The target was a winged helix-turn-helix domain-containing protein from Methylococcaceae.

Target sequence: MTAPNQPSQQDKIKADLLGRKPVDSVQAFNLHHITRLSAIIKRLRDKGWPIITEQEKGNGIARYSLPEDWKPADPDRQAGGHKKAC

Starting binder sequence: SLEFEAEQLIIIVLGYLEENVPDEKEMDKIDRAFKSGNYLKVVRLFEKLIKKNPHVKDGIRKNLRRLKRVVKALQ

Predicted starting complex, target first:
């Protein structure tokens, strides 16, 4: 069993998002052979990732990204992610 | 190549449909056809889904027309 050294499709998308690379279905397929990107995005949203969706102009597909300041450690502060400063 | 172009066009149309049509079973069916290399079935499934969901037609019309041309040329 060698799973710790083989990142899952979700792990690859997490890395792209955390690297602040906009992610779309074309990129996901070409880089990772992922064909169902939106299913992965839904799972990450269900886990509290505050993924932003924008529509690409040329082909109309979704482009996914993270807020500039968000980190995965932030979900521990409360359900739904980021705690506001005030 | 024509096969690479078909793959790119399929992924673009599928990505658009995934965001605009809430039908996971149909997306899984299209995904299986794509992974098996059955691009004619992918086109037929796209056309079926668009007929049921006419609101997506304008967003994919250009790419679906190109895909059909490329798939025909692959035959």
């Amino acid at each position: 069993m060698t799973a710790p050294n083989q990142p899952s499709q979700q792990d690859k998308i997490k890395a792209d998002l955390l690297g602040r690379k906009p992610v779309d279905s074309v990129q996901a397929f070409n880089l990772h052979h992922i064909t169902r990107l939106s299913a992965i995005i839904k799972r990450l949203r269900d886990k509290g990732w505050p993924i932003i969706t924008e529509q690409e102009k040329g082909n109309g597909i979704a482009r996914y990204s993270l807020p500039e300041d968000w980190k995965p450690a932030d979900p521990d502060r409360q359900a739904g992610g980021h705690k506001k400063a005030c | 190549s024509l096969e690479f172009e078909a793959e790119q066009l399929i992924i673009i149309v599928l990505g658009y449909l995934e965001e605009n049509v809430p039908d996971e079973k149909e997306m899984d069916k299209i995904d299986r056809a794509f992974k098996s290399g059955n691009y004619l079935k992918v086109v037929r499934l796209f056309e079926k889904l668009i007929k049921k969901n006419p609101h997506v037609k304008d967003g994919i019309r250009k790419n679906l027309r190109r895909l059909k041309r490329v798939v025909k040329a692959l035959q």

Every structure and every change in binding described here was computed, not measured.

## Trial 1: Position 8

The starting design served as the first template, the design to be mutated and compared against. The mutation p.Gln8Asp replaced a glutamine in the binder's first helix that hydrogen-bonded to the target's Asn30. With it in place, the target was predicted to be engaged far worse than by the template.

Asp8 only grazed the target's Val26 and Asn30. Elsewhere, the binder's Glu19 came off target Ala62, and its Glu24 lost a salt bridge to target Arg36. Aspartate is shorter than glutamine and lacks its side-chain hydrogen-bond donor, which may have loosened the fit.

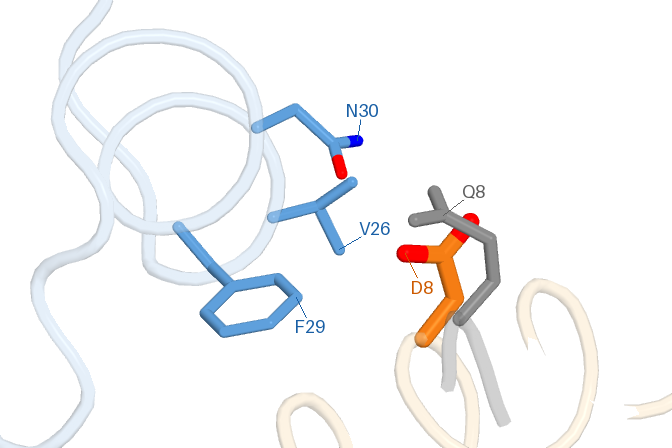
The p.Gln8Asp site, with the old side chain in gray, the new one in orange, and target Val26, Phe29 and Asn30 in blue. Dashes in these pictures mark polar contacts in a single prediction; some don't hold up in repeat predictions, and the text doesn't count them.

## Trial 2: Position 11

The mutation p.Ile11Val shortened a first-helix residue that nestled against the target's Ser25, Val26, Phe29 and Thr35. In this model, it appeared to leave the binder worse at binding the target.

Valine no longer reached Thr35, though the other contacts held. Isoleucine's extra carbon probably helped fill this largely nonpolar patch.

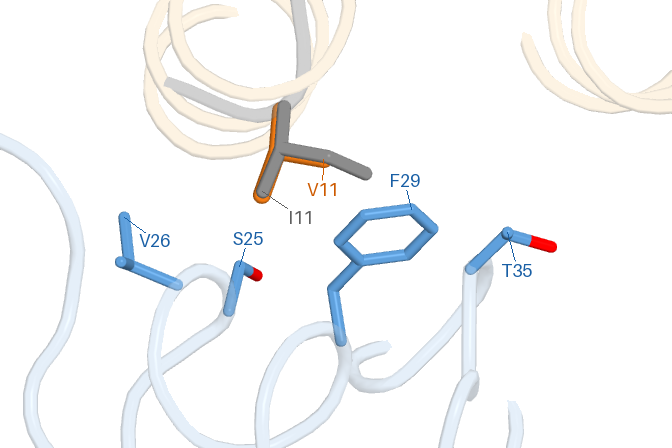
The p.Ile11Val site with target Ser25, Val26, Phe29 and Thr35.

## Trial 3: Position 12

The binder's neighboring Ile12 rested on the target's Val26, Asn59 and Ile61. What the p.Ile12Leu variant did to predicted binding, relative to the template, was reduce it.

Leucine kept Val26 and Ile61 but lost Asn59. The two side chains are equal in size and branch at different points, so shape probably mattered here.

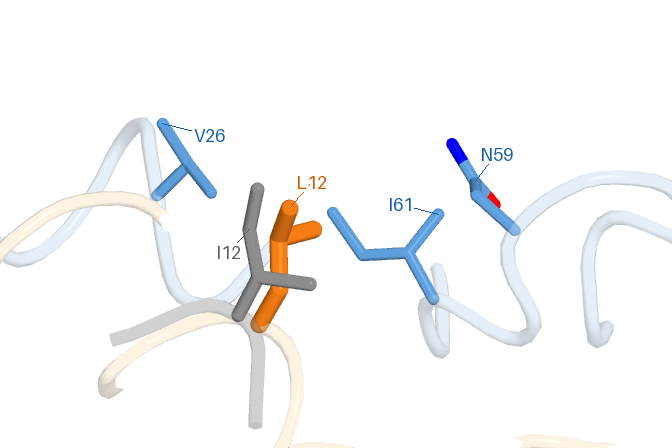
The p.Ile12Leu site with target Val26, Asn59 and Ile61.

## Trial 4: Positions 12, 19 and 35

This trial combined p.Ile12Val, p.Glu19Pro and p.Lys35Gly. Ile12 lay against target Val26, Asn59 and Ile61, while Glu19, further along the first helix, touched target Ala62 and Tyr64 and hydrogen-bonded to the latter. Lys35, in the second helix, leaned on and hydrogen-bonded to target Thr35. As modeled, the combination appeared to impair binding.

Val12 only brushed its former partners, Pro19 retained just Ala62, and Gly35 made no lasting contact. Proline and glycine also tend to destabilize helices, so any of the mutations could have contributed.

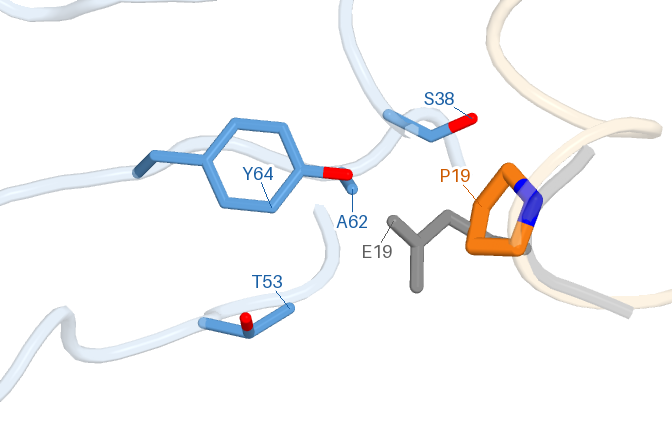
The p.Glu19Pro site with target Ser38, Thr53, Ala62 and Tyr64.

## Trial 5: Positions 15, 31 and 59

The mutations were p.Gly15His, p.Asp31Ser and p.Gly59Ser, in the binder's first, second and fourth helices. Gly15 skimmed target Ser25 and Ile61, Asp31 hydrogen-bonded to target Thr35 and lay against Arg36, and Gly59 skimmed target Asn59. Where these changes were made, the binder's predicted affinity fell steeply.

His15 pressed against the target's Ser25, Ser38 and Tyr64, hydrogen-bonding to the last two. Ser31 kept the aspartate's contacts, and Ser59 had no stable partner. However, the binder's Ile12, Tyr16 and Glu19 came away from target Asn59, Gly60 and Ala62, respectively. The bulky histidine may have propped the helix away, although its effect was not isolated.

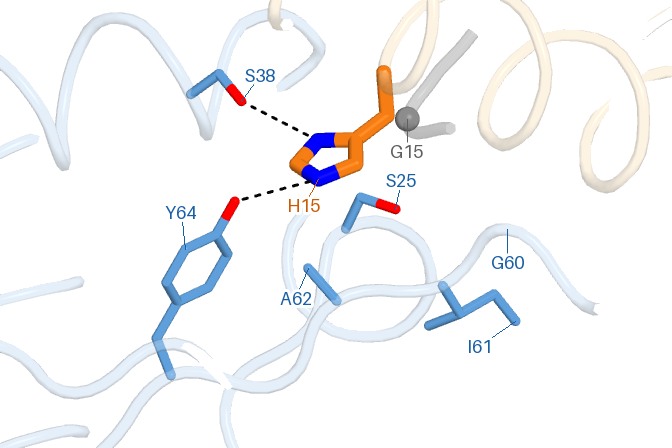
The p.Gly15His site with target Ser25, Ser38, Gly60, Ile61, Ala62 and Tyr64.

## Trial 6: Position 16

The mutation p.Tyr16His exchanged a first-helix ring that lay on the target's Gly60. With histidine in place, the modeled target was engaged less well than by the template.

His16 stayed on Gly60 and added a hydrogen bond to its backbone, while the binder's Ile12 lost target Asn59. Burying a polar group means stripping away its water, a cost the new bond may not have repaid.

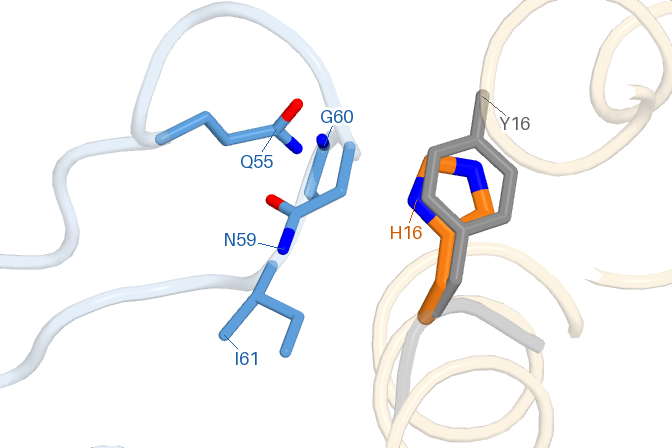
The p.Tyr16His site with target Gln55, Asn59, Gly60 and Ile61.

## Trial 7: Positions 8, 19 and 27

Here p.Gln8Asn and p.Glu19Gln accompanied p.Met27Phe in the second helix. Gln8 hydrogen-bonded to target Asn30, Glu19 met target Ala62 and Tyr64, and Met27 scarcely reached target Arg36. In this model, the set appeared to make the binder worse at binding.

Asn8 preserved the bond to Asn30. Gln19 kept Ala62 and the hydrogen bond to Tyr64 but no longer packed against that ring, and Phe27 remained marginal. These small differences did not clearly explain the decline.

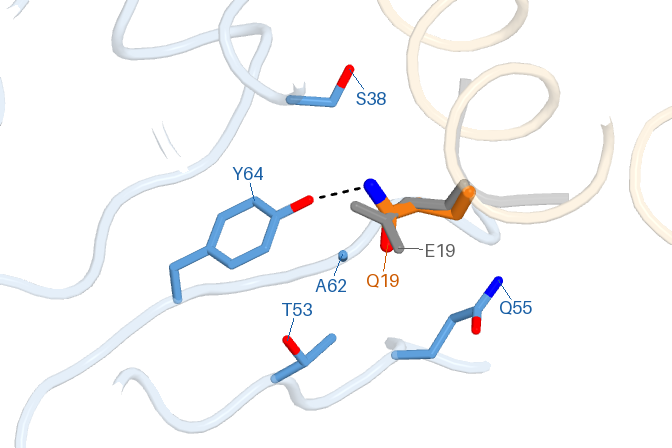
The p.Glu19Gln site with target Ser38, Thr53, Gln55, Ala62 and Tyr64.

## Trial 8: Position 15

The mutation p.Gly15Ala added a methyl group where the binder only skimmed the target's Ser25 and Ile61. What this variant did to computed binding was improve it, and it became the template.

Ala15 settled against Ile61, although the binder's Ile12 lost target Asn59, showing that this contact was not indispensable. Alanine favors helices more than glycine does, and it probably filled a small gap without histidine's bulk.

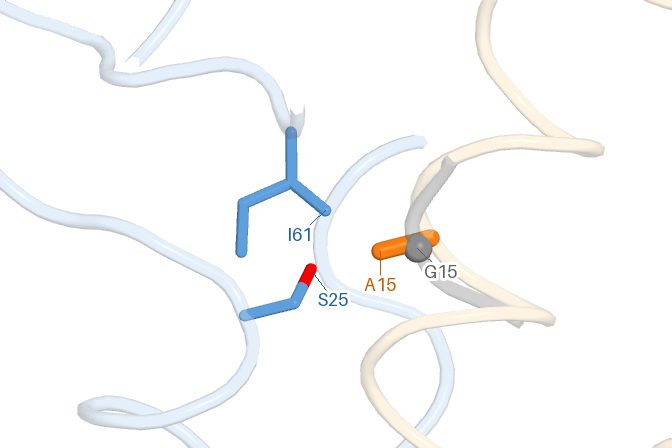
The p.Gly15Ala site with target Ser25 and Ile61.

## Trial 9: Positions 16, 29 and 63

This trial brought together p.Tyr16Leu, p.Lys29Arg and p.Asn63His. Tyr16 rested on target Gly60, whereas Lys29 in the second helix and Asn63 in the fourth had no consistent target contact. The modeled combination appeared to enhance binding, and all three mutations passed into the template.

Leu16 covered both Gly60 and Ile61 of the target, and the binder's Glu19 also gained Ile61. Arg29 stayed clear of the interface, and His63 grazed target Asn59. Better nonpolar packing was a plausible cause, but this trial alone could not assign the credit.

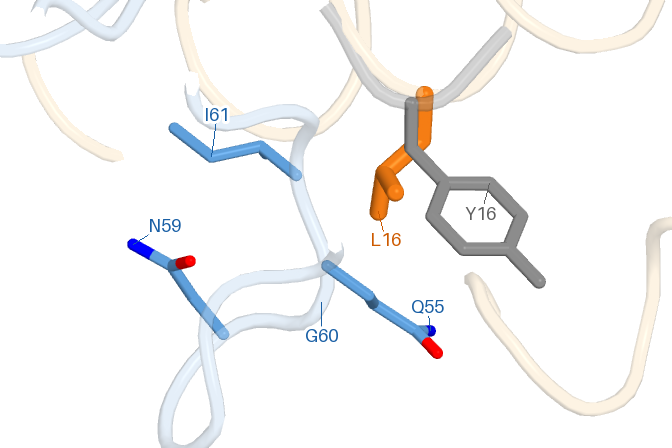
The p.Tyr16Leu site with target Gln55, Asn59, Gly60 and Ile61.

## Trial 10: Positions 7, 16 and 35

The mutations were p.Glu7Gln, p.Leu16Lys and p.Lys35Asp. Glu7, early in the first helix, lay on target Phe29, Leu16 on target Gly60 and Ile61, and Lys35 on target Thr35. Where these were made, predicted affinity slipped.

Gln7 kept Phe29. Lys16 retained Ile61 and hydrogen-bonded to the backbone of target Asn59, but left Gly60. Asp35 lost its hold on the target, while the binder's Asp31 gained a salt bridge to target Arg36. The new polar interactions perhaps failed to offset the lost packing.

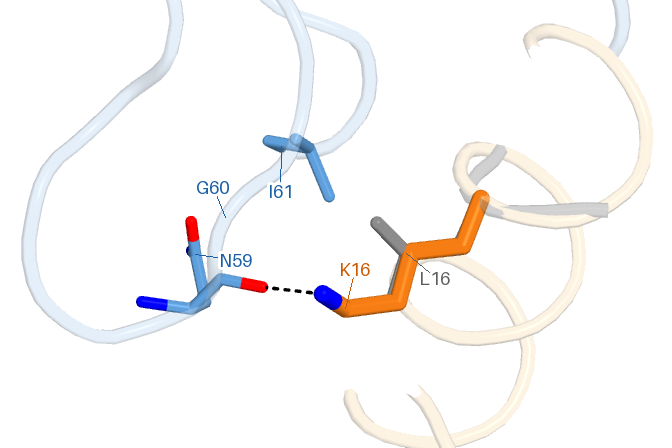
The p.Leu16Lys site with target Asn59, Gly60 and Ile61.

## Trial 11: Position 4

The mutation p.Phe4Ile altered a residue near the binder's amino terminus that only brushed the target's Asn30. With it in place, the target was predicted to be engaged about as well as by the template, which was retained.

Ile4 made no persistent contact, and the binder's Glu7 came off target Phe29. This edge of the interface seemed to contribute little.

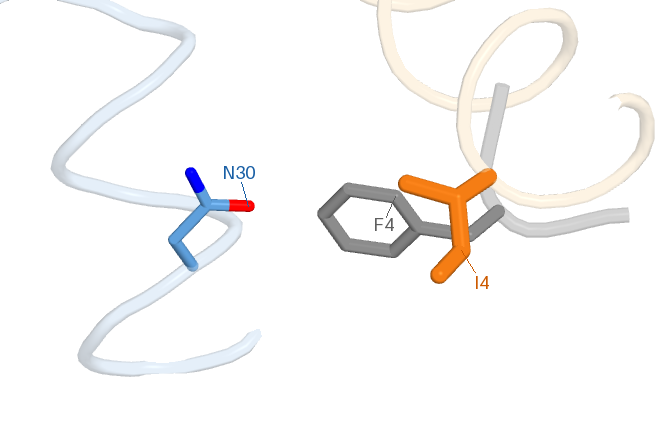
The p.Phe4Ile site with target Asn30.

## Trial 12: Position 16

The mutation p.Leu16Tyr restored the original residue where leucine covered the target's Gly60 and Ile61. In this model, it appeared to leave the binder worse at binding.

Tyrosine reached only Gly60. The binder's Glu19 regained its hydrogen bond to target Tyr64, but lost both its contact with Ile61 and a hydrogen bond to the Ala62 backbone. This reversal isolated leucine's advantage, which probably came from fitting against Ile61 better than a flat ring could.

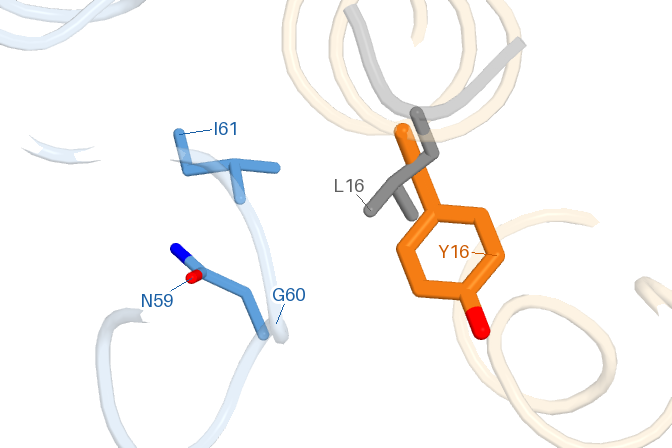
The p.Leu16Tyr site with target Asn59, Gly60 and Ile61.

## Trial 13: Position 35

The binder's Lys35 leaned on the target's Thr35. What the p.Lys35His variant did to predicted binding was reduce it.

Histidine still touched Thr35, so the contacts offered no explanation. Lysine's flexibility or helix preference may have mattered, consistent with the earlier declines in variants carrying glycine or aspartate here.

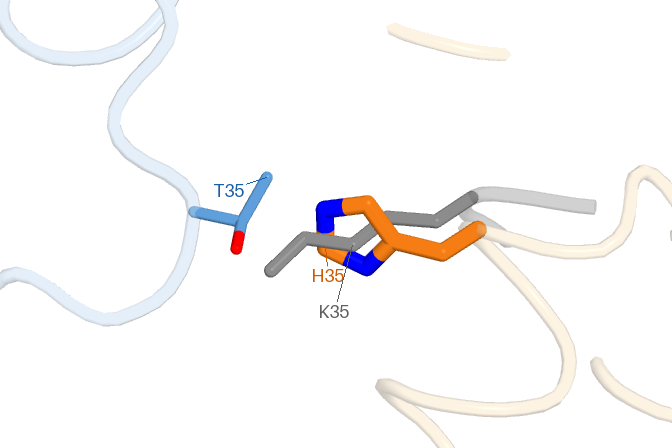
The p.Lys35His site with target Thr35.

## Trial 14: Position 19

The mutation p.Glu19Gln was now made alone. In this template, Glu19 lay against the target's Ile61 and Ala62 and hydrogen-bonded to the Ala62 backbone. The modeled change appeared to leave binding essentially unaffected, and it was not kept.

Gln19 preserved those contacts and added a hydrogen bond to the backbone of target Gly60. Negative charge seemed unnecessary here, and the extra bond brought no evident benefit.

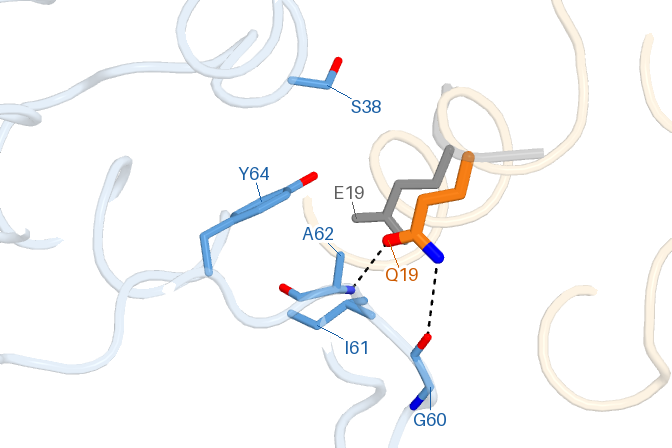
The p.Glu19Gln site with target Ser38, Gly60, Ile61, Ala62 and Tyr64.

## Trial 15: Position 18

The mutation p.Glu18Lys reversed the charge of a first-helix residue that touched the target's Arg36 and Ser38 and formed a salt bridge with the arginine. Where it was made, predicted affinity dropped sharply.

Lys18 put a positive charge close to Arg36. The binder's Ile11 also lost target Thr35, and its Glu19 lost target Ile61. Repulsion in place of attraction probably disturbed the wider interface.

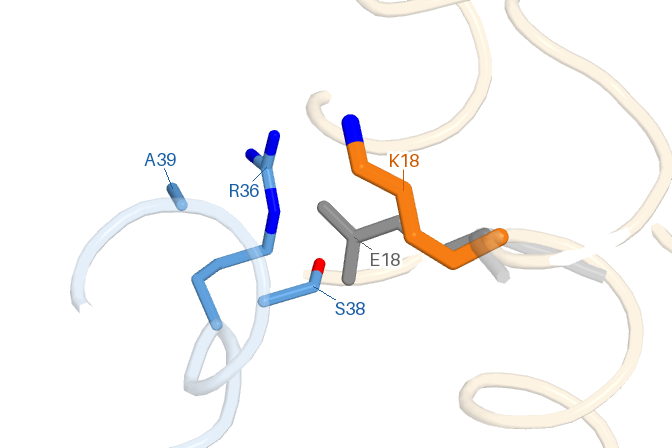
The p.Glu18Lys site with target Arg36, Ser38 and Ala39.

## Trial 16: Positions 18, 27 and 62

This trial combined p.Glu18Ala, p.Met27Phe and p.Lys62Arg. Glu18 paired with target Arg36 and touched Ser38, Met27 scarcely reached Arg36, and Lys62, in the fourth helix, had no regular partner. With these in place, the target was predicted to be engaged about as well as before, and the template stood.

Ala18 gave up the salt bridge and only grazed Ser38, Phe27 now lay against Arg36, and Arg62 remained unengaged. The ring may have compensated for the lost bridge. Alternatively, removing the negative charge may simply have cost much less than reversing it.

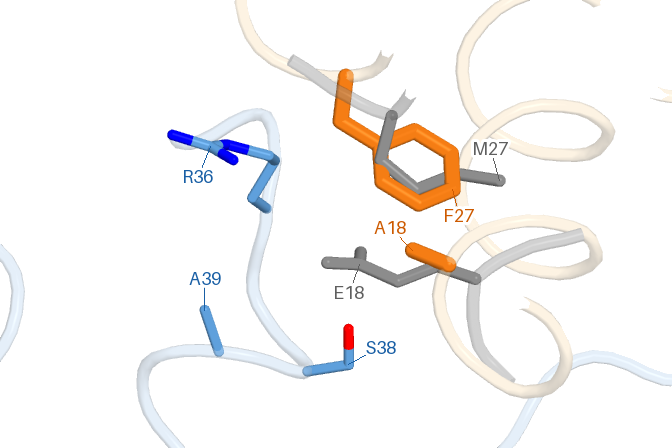
The p.Glu18Ala and p.Met27Phe sites with target Arg36, Ser38 and Ala39.

## Trial 17: Position 27

The mutation p.Met27Ala trimmed the second-helix methionine that just reached the target's Arg36. In this model, it appeared to leave the binder better at binding, and it was carried forward.

Ala27 likewise made only glancing contact with Arg36, so the contacts did not explain the gain. Alanine may have steadied the helix or dispensed with a flexible side chain that contributed little.

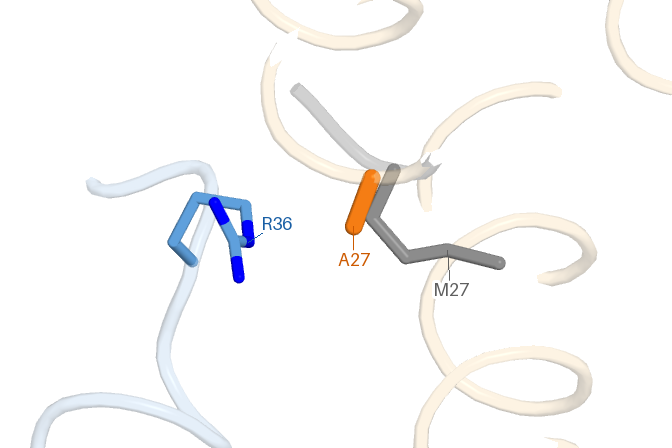
The p.Met27Ala site with target Arg36.

## The resulting design

The best design carried p.Gly15Ala, p.Tyr16Leu, p.Met27Ala, p.Lys29Arg and p.Asn63His. It was predicted to bind far better than the starting design, with a confidently modeled interface.

Final binder sequence: SLEFEAEQLIIIVLALLEENVPDEKEADRIDRAFKSGNYLKVVRLFEKLIKKNPHVKDGIRKHLRRLKRVVKALQ

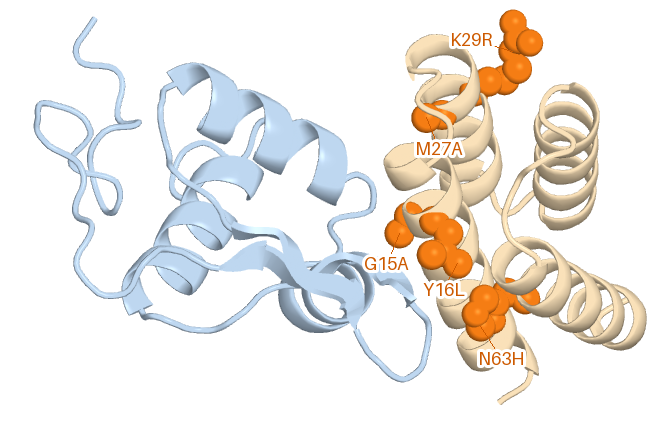
The whole final complex, with the target in pale blue, the binder in pale orange and the side chains that differ from the start as orange spheres.

## What this target wants from a binder

The predictions favored closely fitted nonpolar side chains along the binder's first helix: isoleucines at 11 and 12 around target Val26, and a small alanine at 15 and leucine at 16 against target Ile61. Polar support came from Gln8, bonded to target Asn30, and from glutamate or glutamine at 19, bonded to the target's Ala62 backbone.

Target Arg36 was met by the binder's acidic Glu18, Glu24 and Asp28, with Asp31 alongside and alanine favored over methionine at 27. The binder's Phe34 covered target Phe29 and Thr35, and lysine was preferred at binder position 35. His63 ended up hydrogen-bonded to the backbone of target Asn59, although neither it nor Arg29 was tested alone.

Above all, the predictions argued against positive charge at binder position 18, aspartate at 8 and, less certainly, bulk at 15. They also disfavored shortening Ile11, reshaping Ile12, or placing tyrosine or histidine at 16. Extra hydrogen bonds did not by themselves improve predicted binding, and a snug fit appeared to be the better guide.